The target was an RrF2 family transcriptional regulator from Eubacteriales.

Target sequence: MQLKQSTDYAIRIVMYLAEKQQIANSEEISTQMCIPQSVVATLAMPLQKAGILTTLRGVGGGFALCRRPEDISLYEIVNLMEGTTRINRCLEPDGFCSRNGVETCKLHRYYQKVQTGVDKAFQEMTIAKLLNDE

Starting nanobody (VHH), numbered sequentially along the chain: EVQLQASGGGLVQAGGSLRLSCAASGSVVGIPHSAWYRQSPGKERELVAKSKFGTTSYADSVKGRFTISNDAAKNTVDLQMNSLKPEDTAVYYCNAEVPTVENRRVSYDSVWGQGTQVTVSS

A model of the two together, with the target as the first chain:
């Protein structure tokens, strides 16, 4: 799995807001996190819909986190932006396998084990922990 | 400066319904975490319902009968109580994390509402 650039940018937006604990507008986030300003505005929409941040209108407005940094996991952001955290197609809920061997496939069973580890790692890494990783 | 104002309690017959509401004041930017507790006469305060980021959980004694919900537009935390029993008689308390913005800073304070009496008669 390779995360999209938009996922990386979404994580940067959330990290910045969490670190500042203040309202920040698109220009500030763009400058400080090296994200095109129009992309900040675009990515704020799904983050707001998910209840991670909100938009405050008016003079001095911008974006603010609606949740504590310790209550936002990388899993939530990655799953939101990617639509899945599955590392292989056969791990999707429909169980698709081009070989039609999901139930007997030894590789599939190994991928399930790896997937559990990936999901756990993302779930355990909160934005707060990430910011304090030193 | 954030306050939670509880309402909706009262006297009701067994089998009836009540809706408790807890309204947040201030420059609220969300209600990511909320809960209802109750304290029955002669018992310790117990968690009744909890909502965290849309995921809800309930005490076994109220599952299927009570529903917690949030209305971000109204800044309220609600508890719909159906099929009430005399054992549900208690003082009900709301608790919520209510993030606010003051002077451009975000605060994530957790606050309690005042209790509201619910009495269920047989």
């Amino acid at each position: 799995m390779q995360l999209k650039q938009s996922t990386d940018y979404a994580i940067r937006i959330v990290m910045y807001l969490a670190e500042k604990q203040q309202i920040a507008n698109s220009e500030e986030i763009s400058t400080q996190m090296c994200i095109p300003q129009s992309v900040v505005a675009t990515l704020a929409m799904p983050l707001q819909k998910a209840g991670i941040l909100t938009t405050l209108r008016g003079v001095g407005g911008g974006f603010a986190l609606c949740r504590r940094p310790e209550d936002i996991s990388l899993y939530e952001i990655v799953n939101l932006m990617e639509g899945t955290t599955r590392i292989n197609r056969c791990l999707e809920p429909d169980g698709f396998c081009s070989r039609n061997g999901v139930e007997t496939c030894k590789l599939h069973r190994y991928y399930q084990k790896v997937q559990t580890g990936v999901d756990k790692a993302f779930q355990e890494m909160t934005i707060a922990k990430l910011l304090n990783d030193e | 400066e954030v306050q939670l104002q509880a309402s909706g309690g009262g006297l009701v017959q067994a089998g009836g319904s009540l809706r408790l509401s807890c309204a947040a004041s201030g420059s609220v930017v969300g209600i990511p975490h909320s809960a209802w507790y109750r304290q029955s006469p002669g018992k310790e305060r117990e968690l009744v319902a909890k909502s965290k980021f849309g995921t809800t959980s309930y005490a076994d004694s109220v599952k299927g009968r009570f529903t917690i919900s949030n209305d971000a537009a109204k800044n309220t935390v609600d508890l719909q109580m159906n099929s009430l029993k005399p054992e549900d008689t208690a003082v009900y308390y709301c608790n919520a994390e209510v993030p606010t913005v003051e002077n451009r800073r975000v605060s994530y304070d957790s606050v309690w509402g005042q209790g509201t009496q619910v009495t269920v008669s047989s």

All structures and changes in binding described here came from computation, not experiment.

The first round combined P32I in CDR1 with R105L in CDR3, and predicted affinity was lower. The binder's Pro32 had only grazed target Cys66 and Arg67, and isoleucine lay more fully against both. Leu105 likewise settled against target Gln22, where the arginine had brushed Gln21 and Gln22. These closer contacts did not explain the loss, and the starting design remained the incumbent.

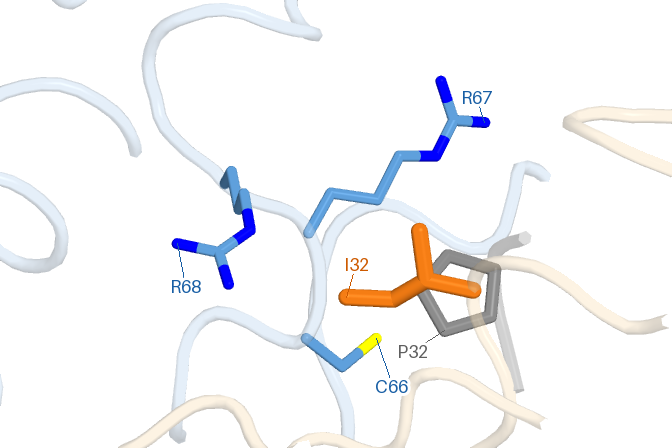
P32I is shown near target Cys66, Arg67 and Arg68, with the old side chain gray, the new one orange and target residues blue. Here and below, any dashes link polar atoms that lie close in one sampled model; only those that persist from model to model count as bonds in the text.

Round two tried F53Y, P99D and V106E, which were predicted to be very harmful. In the incumbent, Phe53 of CDR2 rested against target Arg67 and Asp71, Pro99 against Cys66, and Val106 against Gln21 and Gln22, with a backbone hydrogen bond to Gln21. The variant could not be placed reliably on the target. Putting carboxylates at two nonpolar positions may have been costly, since charged groups resist losing their water.

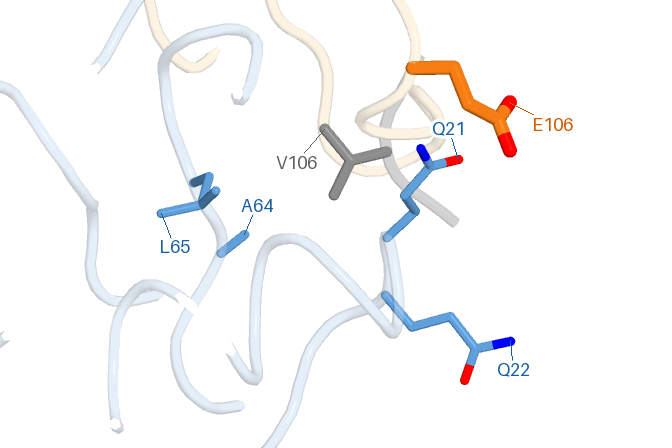
V106E is overlaid on the earlier design's pose beside target Gln21, Gln22, Ala64 and Leu65.

Pairing F53H with R104L in round three brought a large predicted loss. The binder's Arg104 had lain along target Ile23, paired with it backbone to backbone, and also hydrogen-bonded to the main chain of Ile23 and Gly60. Leucine has no side-chain donors for such bonds, a plausible cost. However, the variant's binding geometry was uncertain, and the two swaps could not be judged separately.

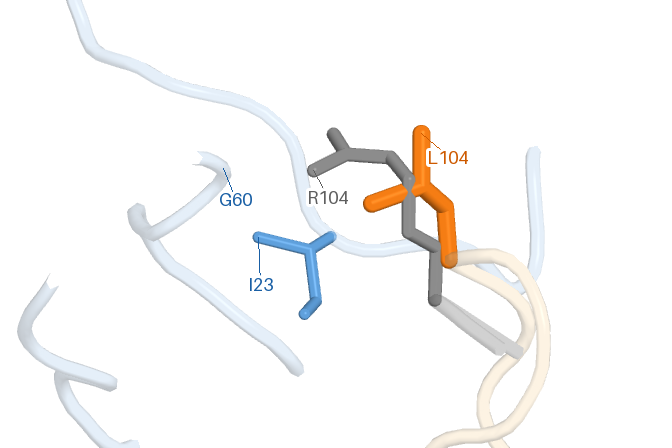
R104L is shown with target Ile23 and Gly60.

In round four, F53P, T55S and S110D left predicted affinity far lower, with no dependable model of the complex. Of the replaced residues, only Phe53 had been in steady contact with the target. Proline would have removed the ring lying against target Arg67 and Asp71 and could have distorted CDR2, making it the likeliest suspect.

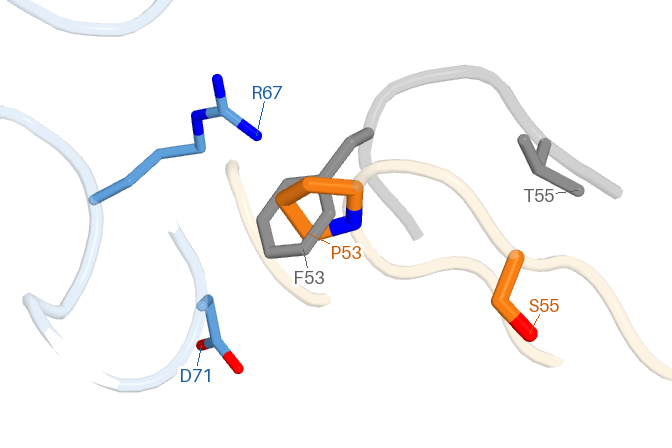
F53P and T55S are shown with target Arg67 and Asp71.

Round five made the neighboring swaps K52L and F53L, for a predicted loss. Again the binding mode was unresolved. The binder's Lys52 had been just within reach of target Asp71, so the pair removed a positive charge near an acid along with the flat ring against Arg67. Two leucines may have been a poor match for this charged patch.

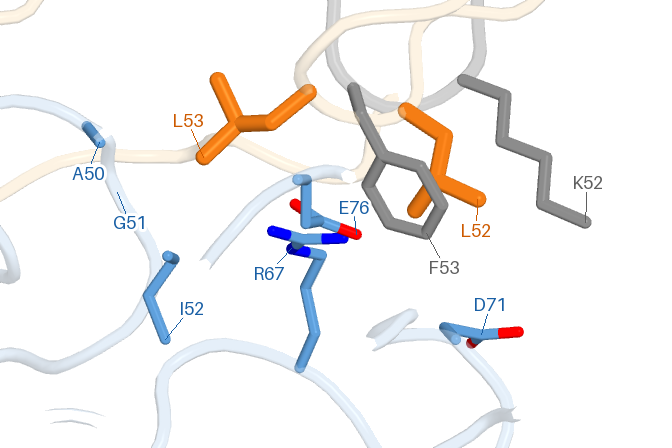
K52L and F53L are shown near target residues including Arg67, Asp71 and Glu76.

V29I and Y108W, in round six, were predicted to be helpful. The binder's Tyr108 had rested against target Arg67 and Arg68, with its backbone hydrogen-bonded to Arg68. Tryptophan kept those interactions, spread to Gln21, Leu65, Cys66 and Pro69, and made hydrogen bonds to the main chain of Leu65 and Arg67. Ile29 stayed on target Thr54 while trading Leu56 for Cys66. The broad indole ring seemed the likelier source of the gain, though it was not tested alone. This design became the incumbent.

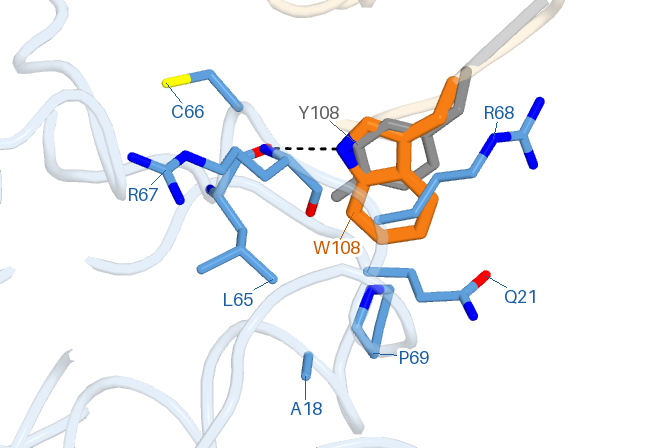
Y108W is shown among target Gln21, Leu65, Cys66, Arg67, Arg68 and Pro69.

Round seven combined I29F, F53H and the reversion W108Y, and predicted affinity fell. Phe29 touched more of the target, adding Leu56 and Ala64, while His53 gained a hydrogen bond to Arg67 and let go of Asp71. Tyr108 still bonded to the main chain of Leu65 and Arg67 but no longer covered Gln21, Leu65, Cys66 or Pro69. This suggested that tryptophan's advantage lay in its surface more than its hydrogen bonding.

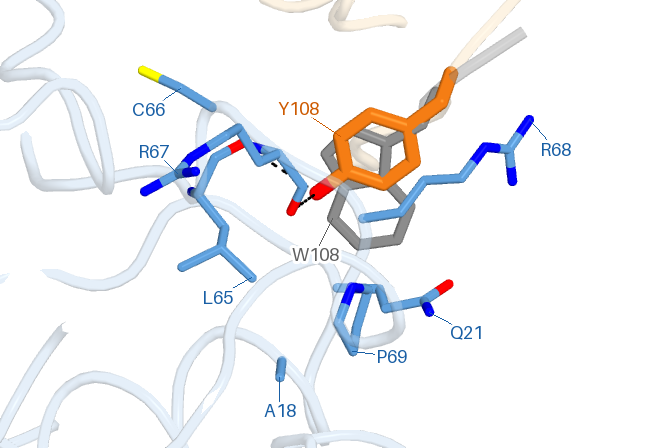
W108Y is shown with target Gln21 and the stretch from Leu65 to Pro69.

The same reversion, W108Y, accompanied V106A in round eight, and the pair was predicted to be very harmful. No trustworthy pose emerged. Both swaps shrank binder side chains that had touched target Gln21. Since tyrosine had supported a defined complex when Val106 was present, trimming both positions probably left this part of CDR3 with too little to hold on by.

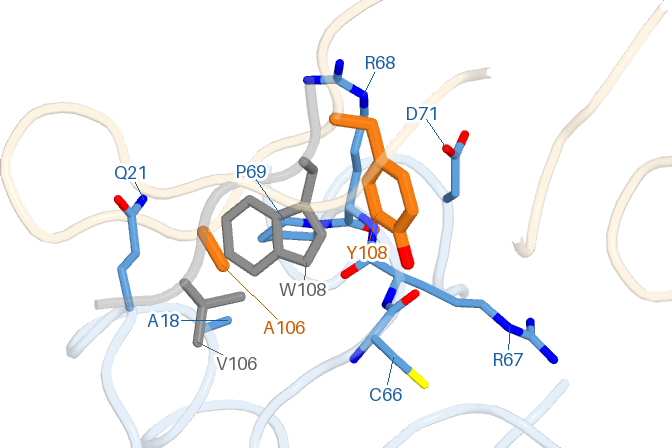
W108Y and V106A are overlaid on the earlier design's pose near target Gln21, Cys66, Arg67, Arg68 and Pro69.

With E97S, R104H and R105I, round nine gave a predicted loss. The binder's Glu97 had lain against target Arg68 and formed a salt bridge with it, although it also sat near the like-charged Asp71. Serine made no lasting contact. His104 kept the backbone pairing with target Ile23 and touched Gly60, but lacked arginine's hydrogen bond to the Gly60 main chain. Ile105 remained peripheral. Either the lost Arg68 contact or the lost Gly60 bond could have mattered.

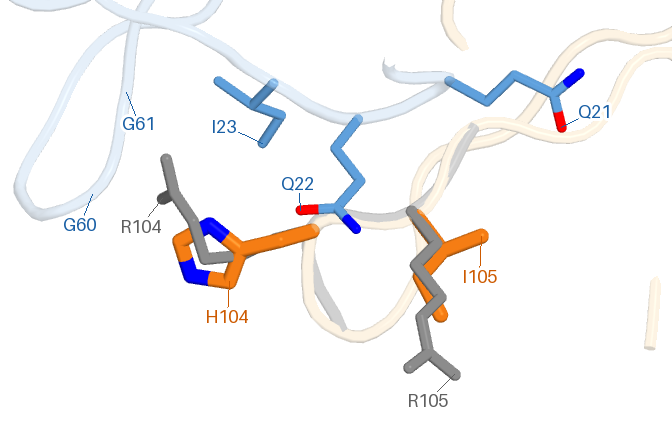
R104H and R105I are shown near target Gln21, Gln22, Ile23 and Gly60.

Round ten brought together F53H, P99A and D109V, and predicted affinity was higher. His53 again hydrogen-bonded to target Arg67, which phenylalanine's ring cannot do. Ala99 preserved the contact with Cys66, and Val109 gave up the aspartate's faint contact with Arg68. Elsewhere, the binder's Arg104 settled against Gly60, while Trp108 left Gln21 and exchanged its bond to the Leu65 main chain for one to Cys66. Histidine had also appeared in two losing designs, so the credit belonged to the combination. All three swaps passed into the new incumbent.

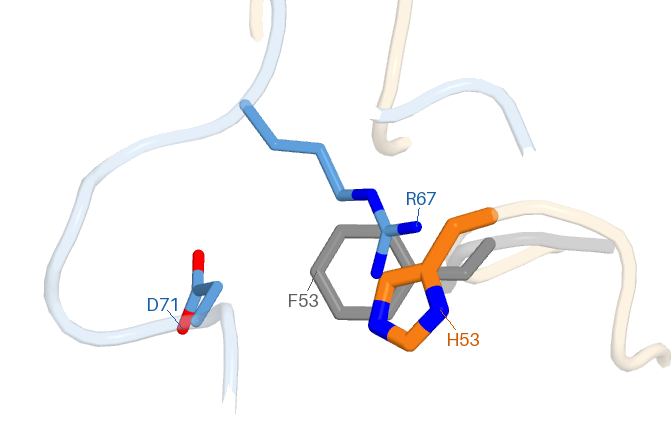
F53H is shown with target Arg67 and Asp71.

For I29N and A99Y in round eleven, the prediction was a large loss. Asn29 came away from target Thr54 and only skimmed Leu56. Tyr99 kept Cys66 and extended onto Thr54, while the binder's Val101 picked up Leu56. Asparagine was probably too polar to replace isoleucine here, and the bulky tyrosine may have intruded on the space that residue 29 had used.

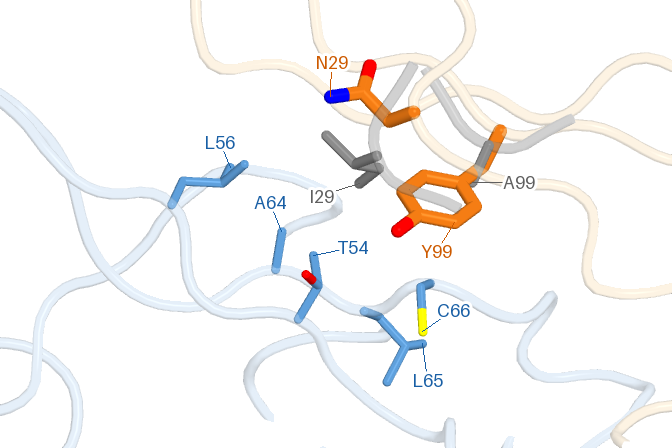
I29N and A99Y are shown near target Thr54, Leu56 and Cys66.

Round twelve shortened three CDR3 side chains through V101A, R104V and R105G, and was predicted to be harmful. Ala101 still touched target Ile23, Gly105 stayed marginal, and the binder's Ile29 gained Leu56. Val104 retained the backbone pairing with Ile23 but leaned on Gln22, losing Gly60 and arginine's other hydrogen bonds. The backbone pairing evidently did not require arginine, whereas bonding to Gly60 seemed to need its long, polar side chain.

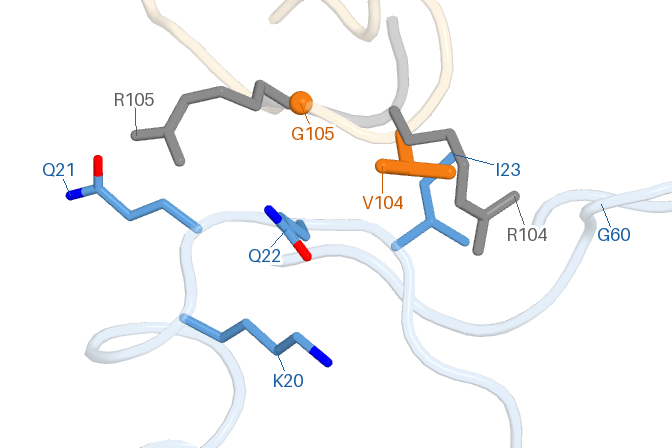
R104V and R105G are shown near target Gln21, Gln22, Ile23 and Gly60.

V101L, R104I and V106I followed in round thirteen and lowered predicted affinity. Leu101 stayed on target Ile23, and Ile106 added Ala64 to the valine's contacts, but the binder's Ile29 slipped off Thr54. Ile104 behaved as valine had, keeping the backbone pairing and shifting toward Gln22 and away from Gly60. Extra hydrocarbon apparently did not make up for arginine's hydrogen bonds.

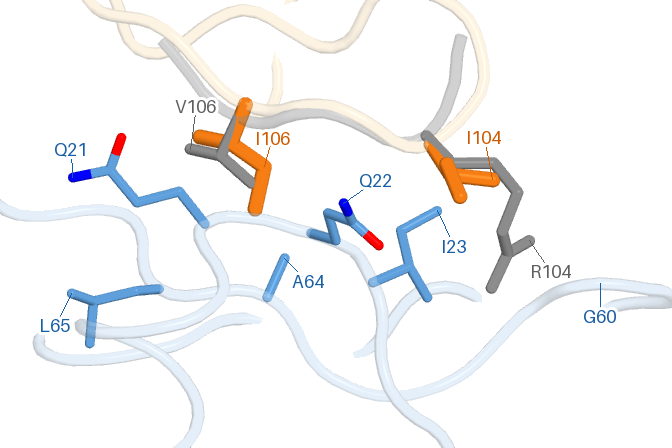
V106I and R104I are shown with target Gln21, Gln22, Ile23, Gly60 and Ala64.

In round fourteen, E97L, V109A and S110D produced a predicted gain. Leu97 kept the contact with target Arg68, giving up the salt bridge but also removing a negative charge from beside Asp71. Relief of that repulsion, with continued cover for the arginine's aliphatic stem, may have outweighed the lost ion pair. This fitted round nine, where serine removed the charge but lost the contact. Binder positions 109 and 110 stayed clear of the target before and after, though indirect effects remained possible. The variant took over as the incumbent.

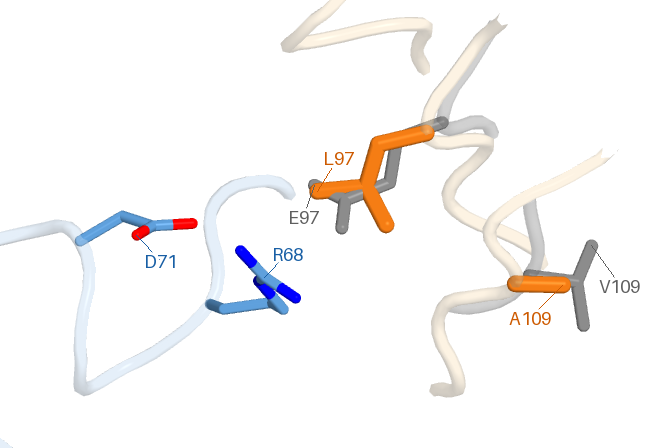
E97L and V109A are shown with target Arg68 and Asp71.

Round fifteen tried I29K, R104S and R105L, and predicted affinity dropped sharply, leaving no credible placement on the target. Lysine put a charge where Ile29 had nestled against target Thr54 and Cys66, and serine was probably too short to replace Arg104 along Ile23 and Gly60. Residue 105 had hardly engaged the target, so the other two swaps were the likelier causes.

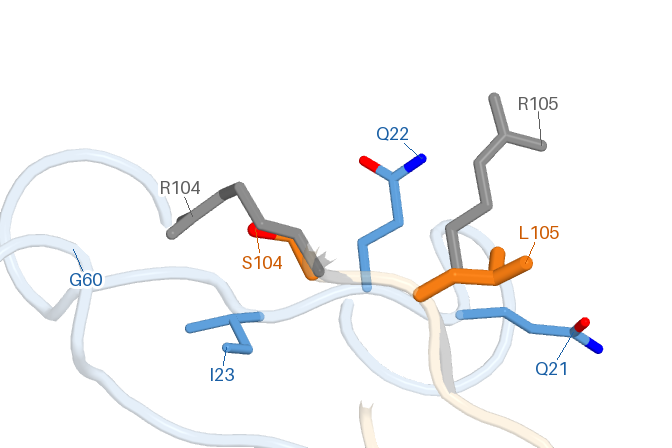
R104S and R105L are shown near target Gln21, Gln22, Ile23 and Gly60.

The design from round fourteen was the best overall, with a confidently modelled interface and predicted affinity far higher than at the start. It carried V29I, F53H, E97L, P99A, Y108W, D109A and S110D.

Final sequence: EVQLQASGGGLVQAGGSLRLSCAASGSVIGIPHSAWYRQSPGKERELVAKSKHGTTSYADSVKGRFTISNDAAKNTVDLQMNSLKPEDTAVYYCNALVATVENRRVSWADVWGQGTQVTVSS

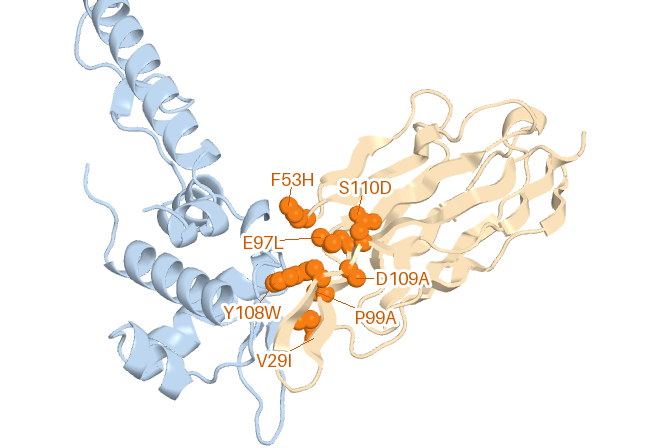
The final complex is shown with the target pale blue, the binder pale orange and side chains that differ from the start as orange spheres.

Taken together, the predictions favored a binder that gripped two stretches of the target. Along target Leu65 to Pro69, they favored a broad tryptophan at binder position 108, a histidine at 53 able to hydrogen-bond to Arg67, and a nonpolar leucine at 97 against Arg68. Beside these, a medium hydrophobic residue at 29 covered target Thr54 and Cys66, with a small one at 99 also against Cys66. Along target Gln21 to Ile23, they favored valines at binder positions 101 and 106, backbone pairing from 104 and 106, and an arginine at 104 reaching the Gly60 main chain. Every design that replaced that arginine was predicted to bind more weakly.

The predictions disfavored polar or charged residues at binder position 29, bulk or acid at 99, an acid or a smaller side chain at 106, proline or leucine at 53, and probably negative charge near target Asp71. Added contacts alone did not ensure a predicted gain. Because every round changed several residues, each of these preferences remained an inference from combinations.